# Nanobody variants against 8-oxo-dGTP diphosphatase

The target was 8-oxo-dGTP diphosphatase from Gammaproteobacteria.

Target sequence: MSVEKTEPVEKTPTRLPVAECVSFLLIKEGSCLLERRSATKASDPNIIAIPGGHIEAGENQAQALQREVQEELGVDATRSVYLCSLYHPTEFELQLLHYYVVDQWQGEIACHEADEVFWTPIAPSAVETIADKIAIQEFQRLYPCYLAL

Starting nanobody, numbered sequentially along the chain: EVQLVESGGGLVQPGGSLRLSCAASGFTFSRSSMSWVRQAPGKGLEWIGRIYPGGITSYNPSLKSLVTISRDNSKNTLYLQMNSLRAEDTATYYCAKKGTLTGYTLRRNAPVYWGQGTTVTVSS

In silico complex, binder last:
């Protein structure tokens, strides 16, 4: 009687680990808030990006969103809506970015982590990663009401 | 204009406790992140912690077990509770407010508004 051994299901040993993140696109009067990432960041230093950060152990997306908005911008997001989720490869990990639109918040925006934050017209050309460009395009497709100036 | 006035400093014995206050005016206190910073004699500035508008706090890890930051938005007042004080906690204590985005851009190193400070001396 032959015994058929099933080969173990193998994750490719060279694949980067997936890290889940939130990204938050604050919207005001036809503009969005972008950041210049710190020159000291391990991944994507000095680029213009949609603000965001890693989901920590034990957090869901909503909890991570509130914590990251507070840590980076010093405000409390009071109205947000899911936009899309996109993969973004980096040197050290494959990031799964859960994008949220934030159009109401409490507090005055500060700049705690990035080198700079700024308002700019909503356009894919304003950001540097393919994932952020696609997220802005998805925003323009789904929410044209924010594009009326 | 932004004004910050610290109070509650003084002489305290080692192992004692002290609560510092910071009276704020000239901005919407309830919508601002606030920080505590200290400077020991002959030393540089040391960040103690921050409290966000929603009441969440972030602390310097080396001080986390010794301090609690709180706020009373109805009185426009920031507090620093310090416990189990040691001689090395002797310092001038300042509350601080970071400049915020009022125009189109804000850099991380934007100006910080400071109070005059209140001095805490921990001595037998």
């Amino acid at each position: 009687m032959s015994v058929e051994k099933t080969e173990p299901v193998e994750k490719t040993p060279t694949r980067l680990p997936v890290a889940e993140c939130v990204s938050f696109l604050l919207i005001k009067e036809g503009s969005c808030l972008l950041e210049r990432r710190s020159a000291t960041k391990a991944s994507d230093p000095n680029i213009i990006a949609i603000p965001g950060g890693h989901i920590e152990a034990g957090e869901n997306q909503a909890q991570a969103l509130q914590r990251e908005v507070q840590e980076e911008l010093g405000v409390d997001a009071t109205r947000s809506v899911y936009l899309c989720s996109l993969y973004h490869p980096t040197e050290f990990e494959l990031q799964l970015l859960h994008y949220y639109v934030v159009d109401q918040w409490q507090g005055e925006i500060a700049c705690h982590e990035a080198d700079e934050v700024f308002w700019t017209p909503i356009a894919p050309s304003a950001v540097e990663t393919i994932a952020d460009k696609i997220a802005i395009q998805e925003f323009q497709r789904l929410y044209p009401c924010y594009l009326a100036l | 204009e932004v004004q910050l006035v610290e109070s509650g400093g003084g002489l305290v014995q080692p192992g004692g406790s002290l609560r510092l206050s910071c009276a704020a005016s000239g901005f919407t206190f309830s919508r601002s992140s606030m920080s505590w910073v200290r400077q020991a004699p002959g030393k540089g500035l040391e960040w103690i912690g921050r409290i966000y508008p929603g009441g969440i706090t972030s602390y310097n890890p080396s001080l986390k077990s010794l301090v609690t930051i709180s706020r009373d938005n109805s009185k426009n007042t920031l507090y620093l509770q310090m416990n189990s004080l040691r001689a090395e906690d002797t310092a001038t204590y300042y509350c601080a407010k970071k400049g915020t985005l009022t125009g189109y851009t804000l850099r991380r190193n934007a100006p910080v508004y400071w109070g005059q400070g209140t001095t805490v001396t921990v001595s037998s």

All structures and binding effects were predicted computationally, not measured.

## K98P

The bottom line on K98P, in CDR3, was greatly improved predicted binding. Lys98 had hydrogen-bonded to the backbone of target Cys111, whereas proline rested against target Ala110 and His112. Binder Arg31 and Gly54 also gained hydrogen bonds to target Gly107 and Asp76, respectively. The compact ring may have fitted this surface better while stiffening the loop. This variant became the baseline.

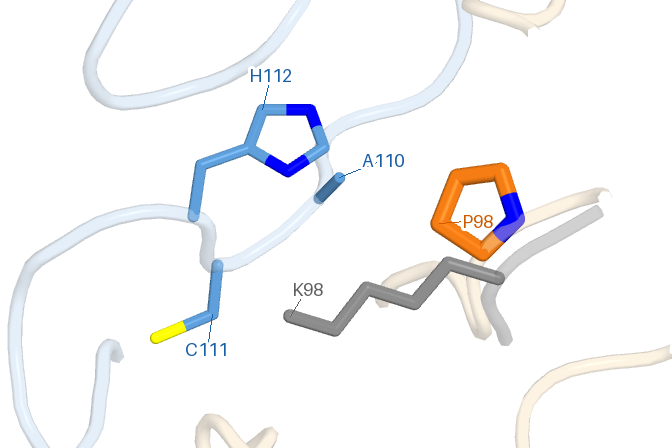
K98P, with the old side chain in gray, the new one in orange, and target Ala110, Cys111 and His112 in blue. The close-ups each come from a single predicted structure, whose polar contacts are dashed; a bond that most other predictions lack is treated as absent in the text.

## T105Q

With T105Q, in CDR3, predicted binding went down. Thr105 had hydrogen-bonded to target Glu116 and the backbone of target Val117. Glutamine kept a bond to Glu116, lost the other and leaned on target Phe118. Its longer, more flexible side chain may have been harder to seat against this strand. The baseline was unchanged.

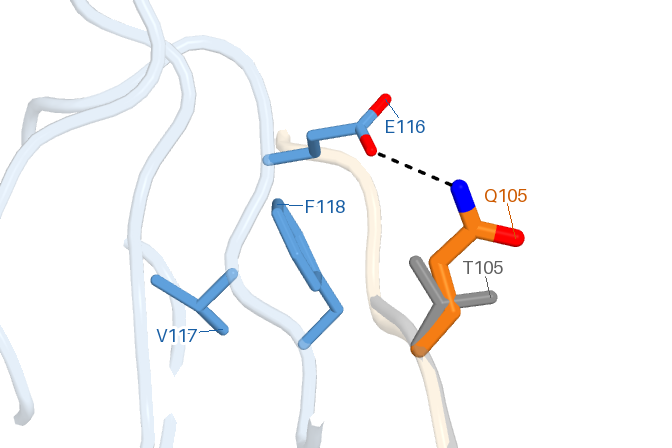
T105Q beside target Glu116, Val117 and Phe118.

## R50L

Following R50L, in CDR2, the modelled complex showed severely impaired binding. Arg50 had lain against target His112, which the shorter leucine scarcely reached, and binder Pro98 lost its contact with target Ala110. Arginine's reach probably helped support this patch, and it stayed in the baseline.

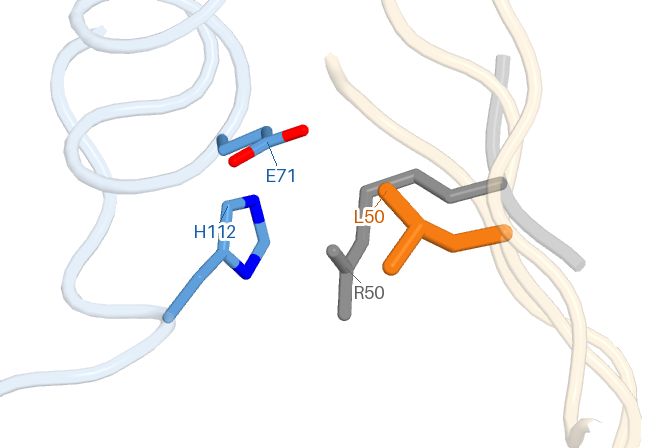
R50L with target Glu71 and His112.

## T105V

T105V was expected to make binding neither appreciably stronger nor weaker. Valine resembles threonine in shape but lacks its hydroxyl, and it traded both hydrogen bonds for packing against target Glu116 and Phe118. Those bonds therefore appeared replaceable, suggesting that a lost bond alone did not explain the glutamine result. Thr105 was retained.

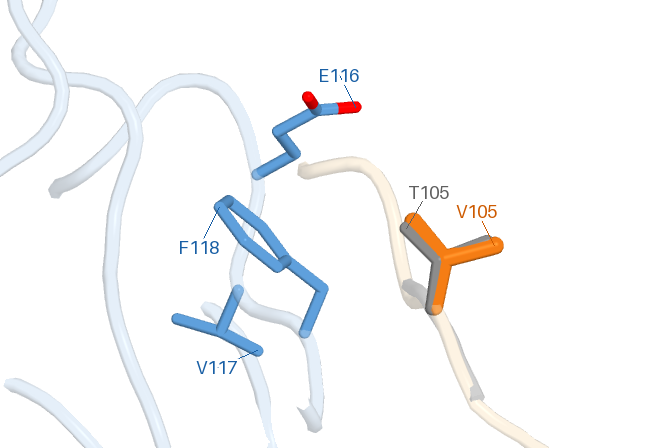
T105V near target Glu116, Val117 and Phe118.

## Y52Q

For Y52Q, in CDR2, the prediction was much poorer binding. Tyr52 had covered target Gln70, Glu71 and Gly74, where a helix gives way to a loop. Glutamine added a hydrogen bond to the Gln70 backbone but lost Glu71. The new bond apparently could not replace a broad aromatic surface, and the edit was dropped.

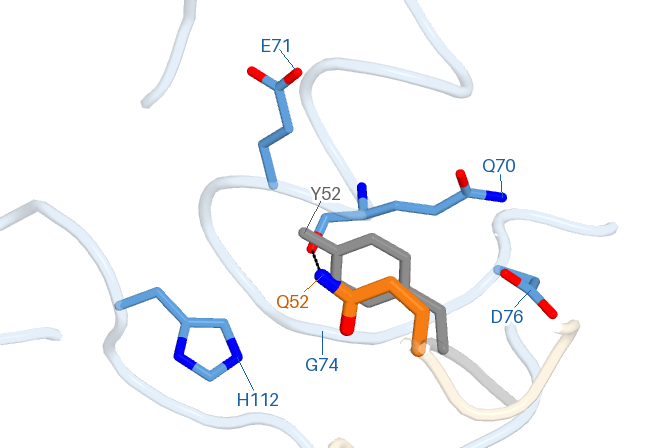
Y52Q with target Gln70, Glu71 and Gly74.

## T105A

With T105A, computed binding stayed roughly level. Alanine touched target Phe118 and made neither of threonine's hydrogen bonds. Together with the earlier steps, this suggested that the position accepted small side chains, polar or not, more readily than a long one. The baseline kept threonine.

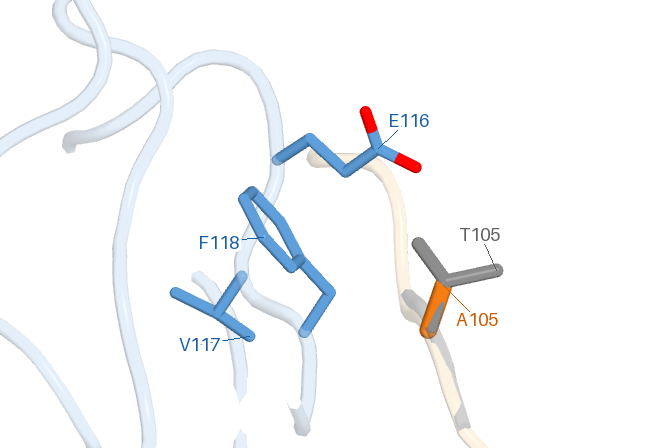
T105A alongside target Glu116, Val117 and Phe118.

## T100R

Following T100R, in CDR3, the complex showed greatly impaired predicted binding. Thr100 had hydrogen-bonded to target Glu108 and nestled against both it and target Ile109. Arginine formed a salt bridge with Glu108 but lost Ile109, while binder Arg108 gained contact with target Cys111. Close fit seemed to matter more here than charge pairing. The edit was not kept.

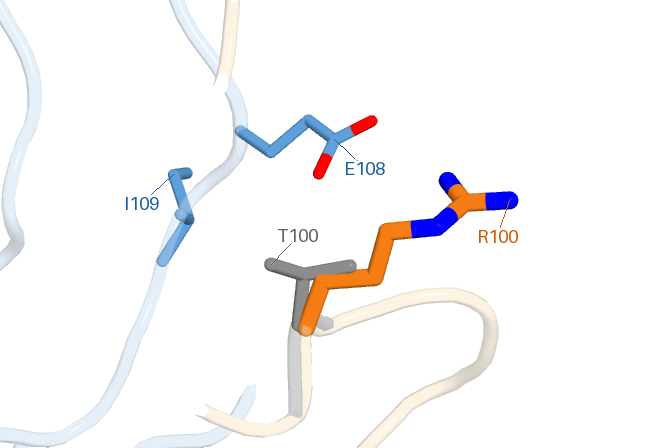
T100R with target Glu108 and Ile109.

## G54R

There was reason to expect that G54R, in CDR2, would leave binding about the same. Arginine preserved the backbone hydrogen bond to target Asp76 and added packing against it and target Gln106. The cost of ordering a long side chain may have offset the extra contact. Gly54 remained in the baseline.

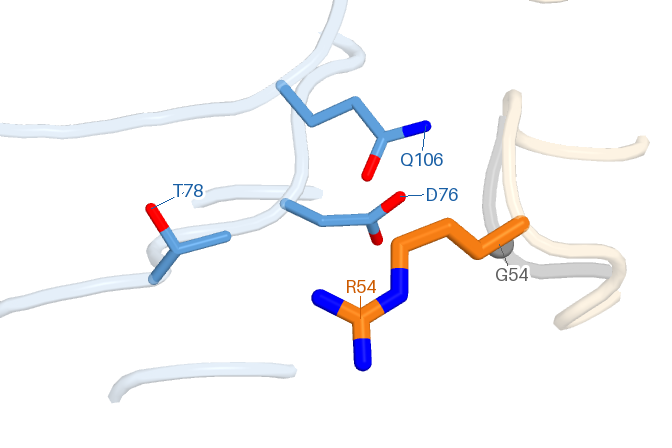
G54R beside target Asp76, Thr78 and Gln106.

## S33Q

The predicted result of S33Q, in CDR1, was far poorer binding. In the baseline, Ser33 hydrogen-bonded to target His112. Glutamine did so too, while also pressing against that histidine and bonding to the backbone of target Gly74. These contacts did not explain the decline, although crowding was possible. Serine was retained.

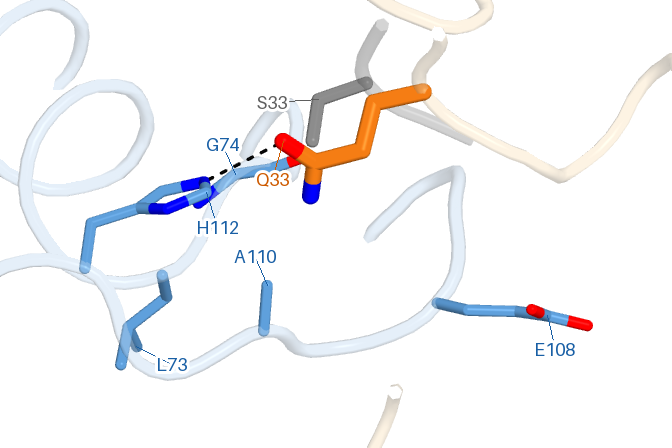
S33Q near target Gly74, Ala110 and His112.

## L106W

With L106W, in CDR3, predicted binding fell sharply. Leu106 had sat against target Ala110 and Cys111, its backbone hydrogen-bonded to that of target Val117. The variant could not be placed reliably on the target, leaving its contacts unknown. The bulky indole may have obstructed the backbone pairing, and the edit was discarded.

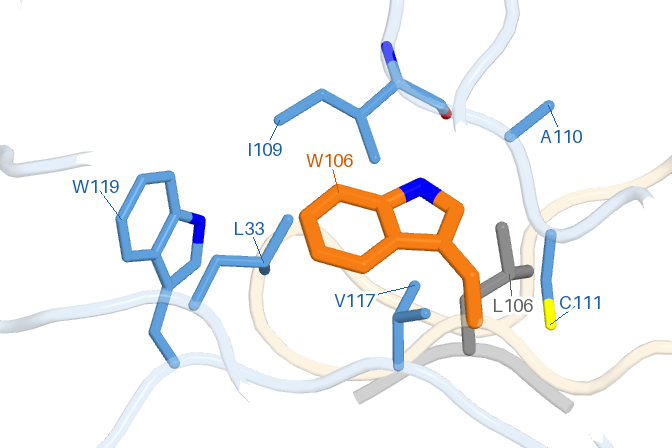
L106W with target Ala110, Cys111, Val117 and Trp119.

## L106Y

Following L106Y, modelled binding was also severely impaired. No dependable arrangement of the complex emerged to compare with leucine's contacts. Tyrosine is smaller than tryptophan, but its rigid ring and hydroxyl may still have been a poor match for a site that suited a branched aliphatic group. Leu106 stayed.

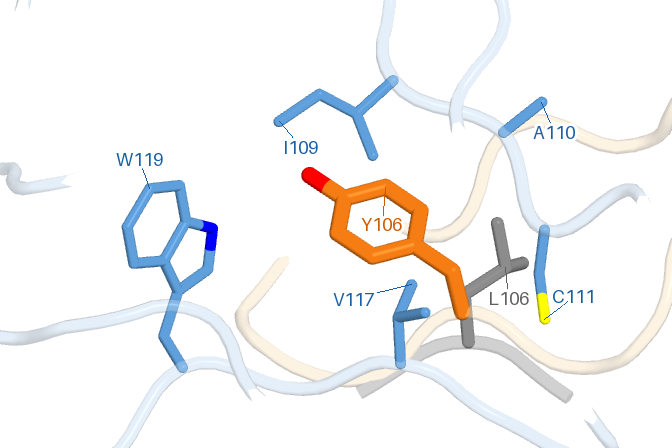
L106Y beside target Ile109, Ala110, Cys111 and Val117.

## R108P

R108P, in CDR3, was expected to make binding much weaker. Arg108 had hydrogen-bonded to the backbone of target Glu113, contacted target Ala114, and held target Asp115 through a salt bridge and a main-chain hydrogen bond. The variant's binding geometry was uncertain. Proline lacks both the positive charge and a backbone NH, so it plausibly disrupted this anchor. The edit was rejected.

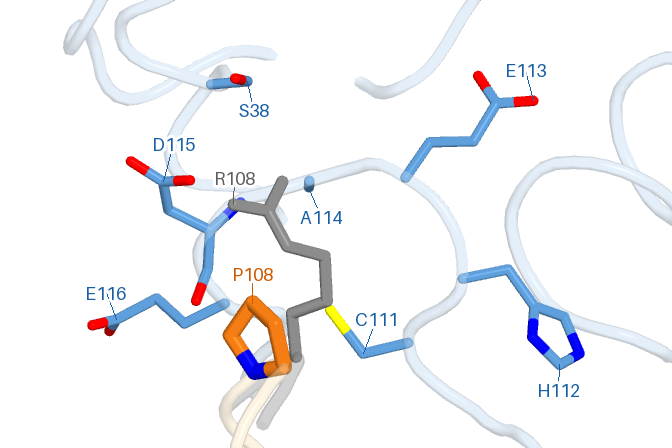
R108P with target Glu113, Ala114 and Asp115.

## S33L

For S33L, the computed outcome was much poorer binding. Leucine could not supply serine's side-chain hydrogen bond to target His112, and no trustworthy placement was obtained. Because glutamine had kept that bond and also fared badly, excess size was the likelier shared cause. The baseline was unchanged.

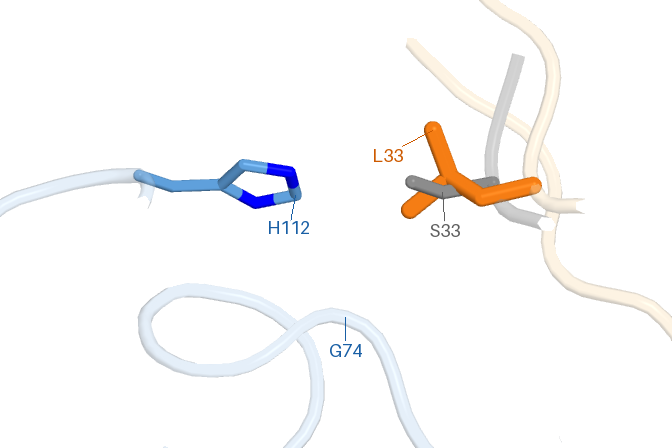
S33L near target Gly74 and His112.

## L106F

With L106F, predicted binding dropped steeply. The model was too uncertain to show what became of leucine's contacts with target Ala110, Cys111 and Val117. Phenylalanine has no polar side-chain group, so bulk or flat shape best accounted for all three aromatic results. Leucine was again retained.

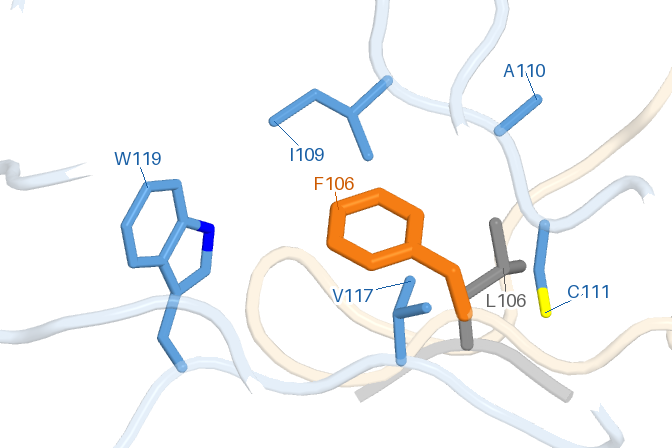
L106F alongside target Ala110, Cys111, Val117 and Trp119.

## R107S

Following R107S, in CDR3, the complex showed improved predicted binding. Arg107 had rested on target Glu116, whereas serine only grazed target Cys111, Asp115 and Glu116. Elsewhere, binder Arg31 gained a salt bridge with target Glu108, and binder Pro53 settled against target Gln106 and Gly107. Removing the long side chain may have let the whole nanobody seat better. The edit joined K98P in the baseline.

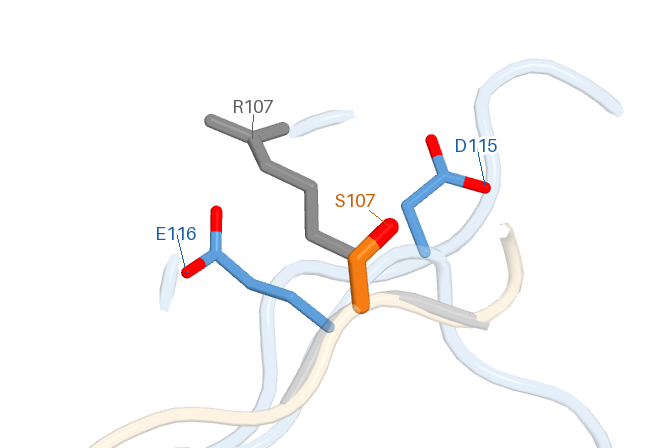
R107S with target Asp115 and Glu116.

## P53Y

There was reason to expect that P53Y, in CDR2, would greatly weaken binding. Tyrosine kept proline's contacts with target Gln106 and Gly107 and also reached target Asp76. However, binder Arg31 lost its salt bridge, and binder Gly54 its hydrogen bond to Asp76. Binder Tyr52 exchanged target Gly74 for Glu71 and His112, and binder Arg50 gained a hydrogen bond to that histidine. The larger ring seemingly forced an unfavorable rearrangement, and Pro53 was kept.

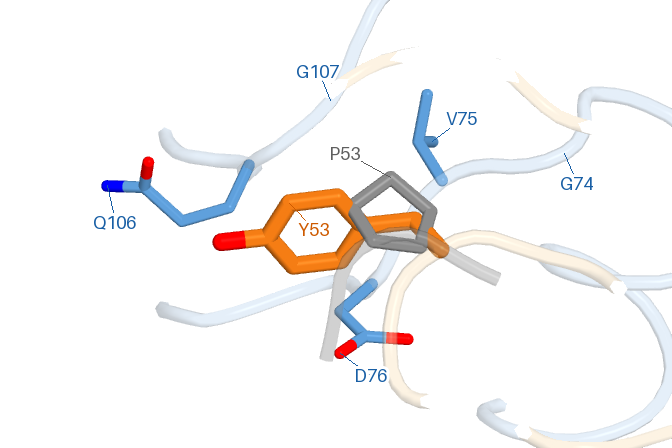
P53Y beside target Asp76, Gln106 and Gly107.

## P53D

The bottom line on P53D was far poorer predicted binding. No reliable structure was available to explain it. Aspartate may have been repelled by nearby target Asp76, and, like tyrosine, it removed a proline ring that possibly shaped CDR2. The edit was not carried forward.

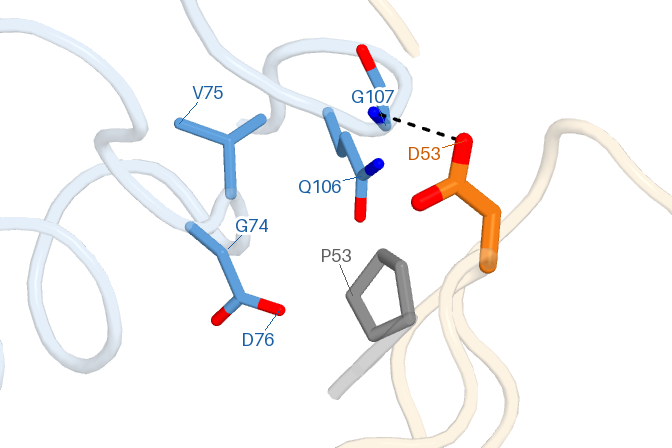
P53D near target Asp76, Gln106 and Gly107.

## I56S

With I56S, in CDR2, predicted binding went up. Ile56 had simply leaned on target Gln70, whereas serine hydrogen-bonded to it. A small hydroxyl-bearing side chain probably suited this polar helix residue better than a hydrophobic one did. The edit entered the baseline.

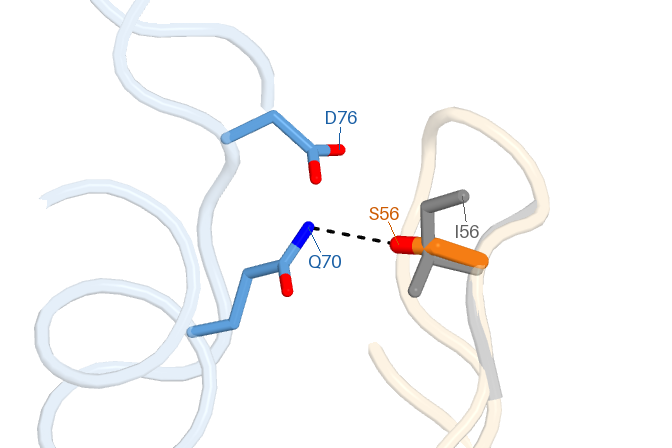
I56S with target Gln70 and Asp76.

## K98P, R107S and I56S together

The best design combined K98P, R107S and I56S. It ranked far above the start in predicted binding, and its interface was modelled with confidence.

Final sequence: EVQLVESGGGLVQPGGSLRLSCAASGFTFSRSSMSWVRQAPGKGLEWIGRIYPGGSTSYNPSLKSLVTISRDNSKNTLYLQMNSLRAEDTATYYCAKPGTLTGYTLSRNAPVYWGQGTTVTVSS

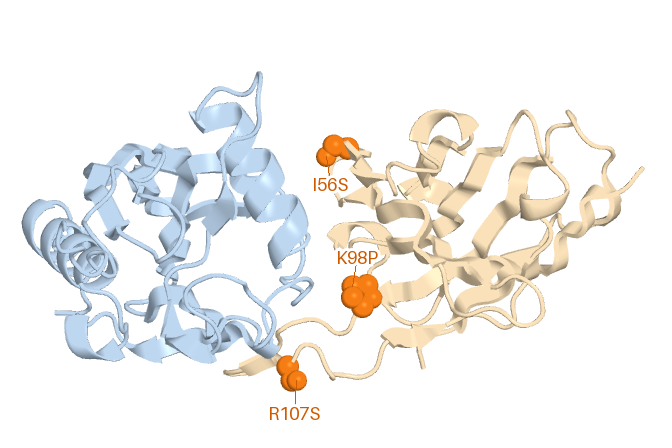
The final complex, with the target in pale blue, the binder in pale orange, and the side chains changed by K98P, R107S and I56S as orange spheres.

The predictions favored a CDR3 that paired its backbone with the target's, joining binder Leu101, Tyr104 and Leu106 to target Ile109, Trp119 and Val117, respectively. The preferred side chains in that loop were compact Pro98 and Thr100, aliphatic Leu106, small Ser107, and positively charged Arg108 facing target Asp115. Binder position 105 tolerated threonine, valine or alanine.

In the other binder loops, the favored design had Arg31 paired with target Glu108, small Ser33 and long Arg50 at target His112, aromatic Tyr52 and polar Ser56 at target Gln70, and proline at 53. Position 54 accepted glycine or arginine.

The predictions argued against aromatics at binder position 106, larger residues at 33 or 100, glutamine at 52 or 105, leucine at 50, tyrosine or aspartate at 53, and proline at 108. Overall, side-chain size and shape were a better guide to predicted binding than an added hydrogen bond or salt bridge alone.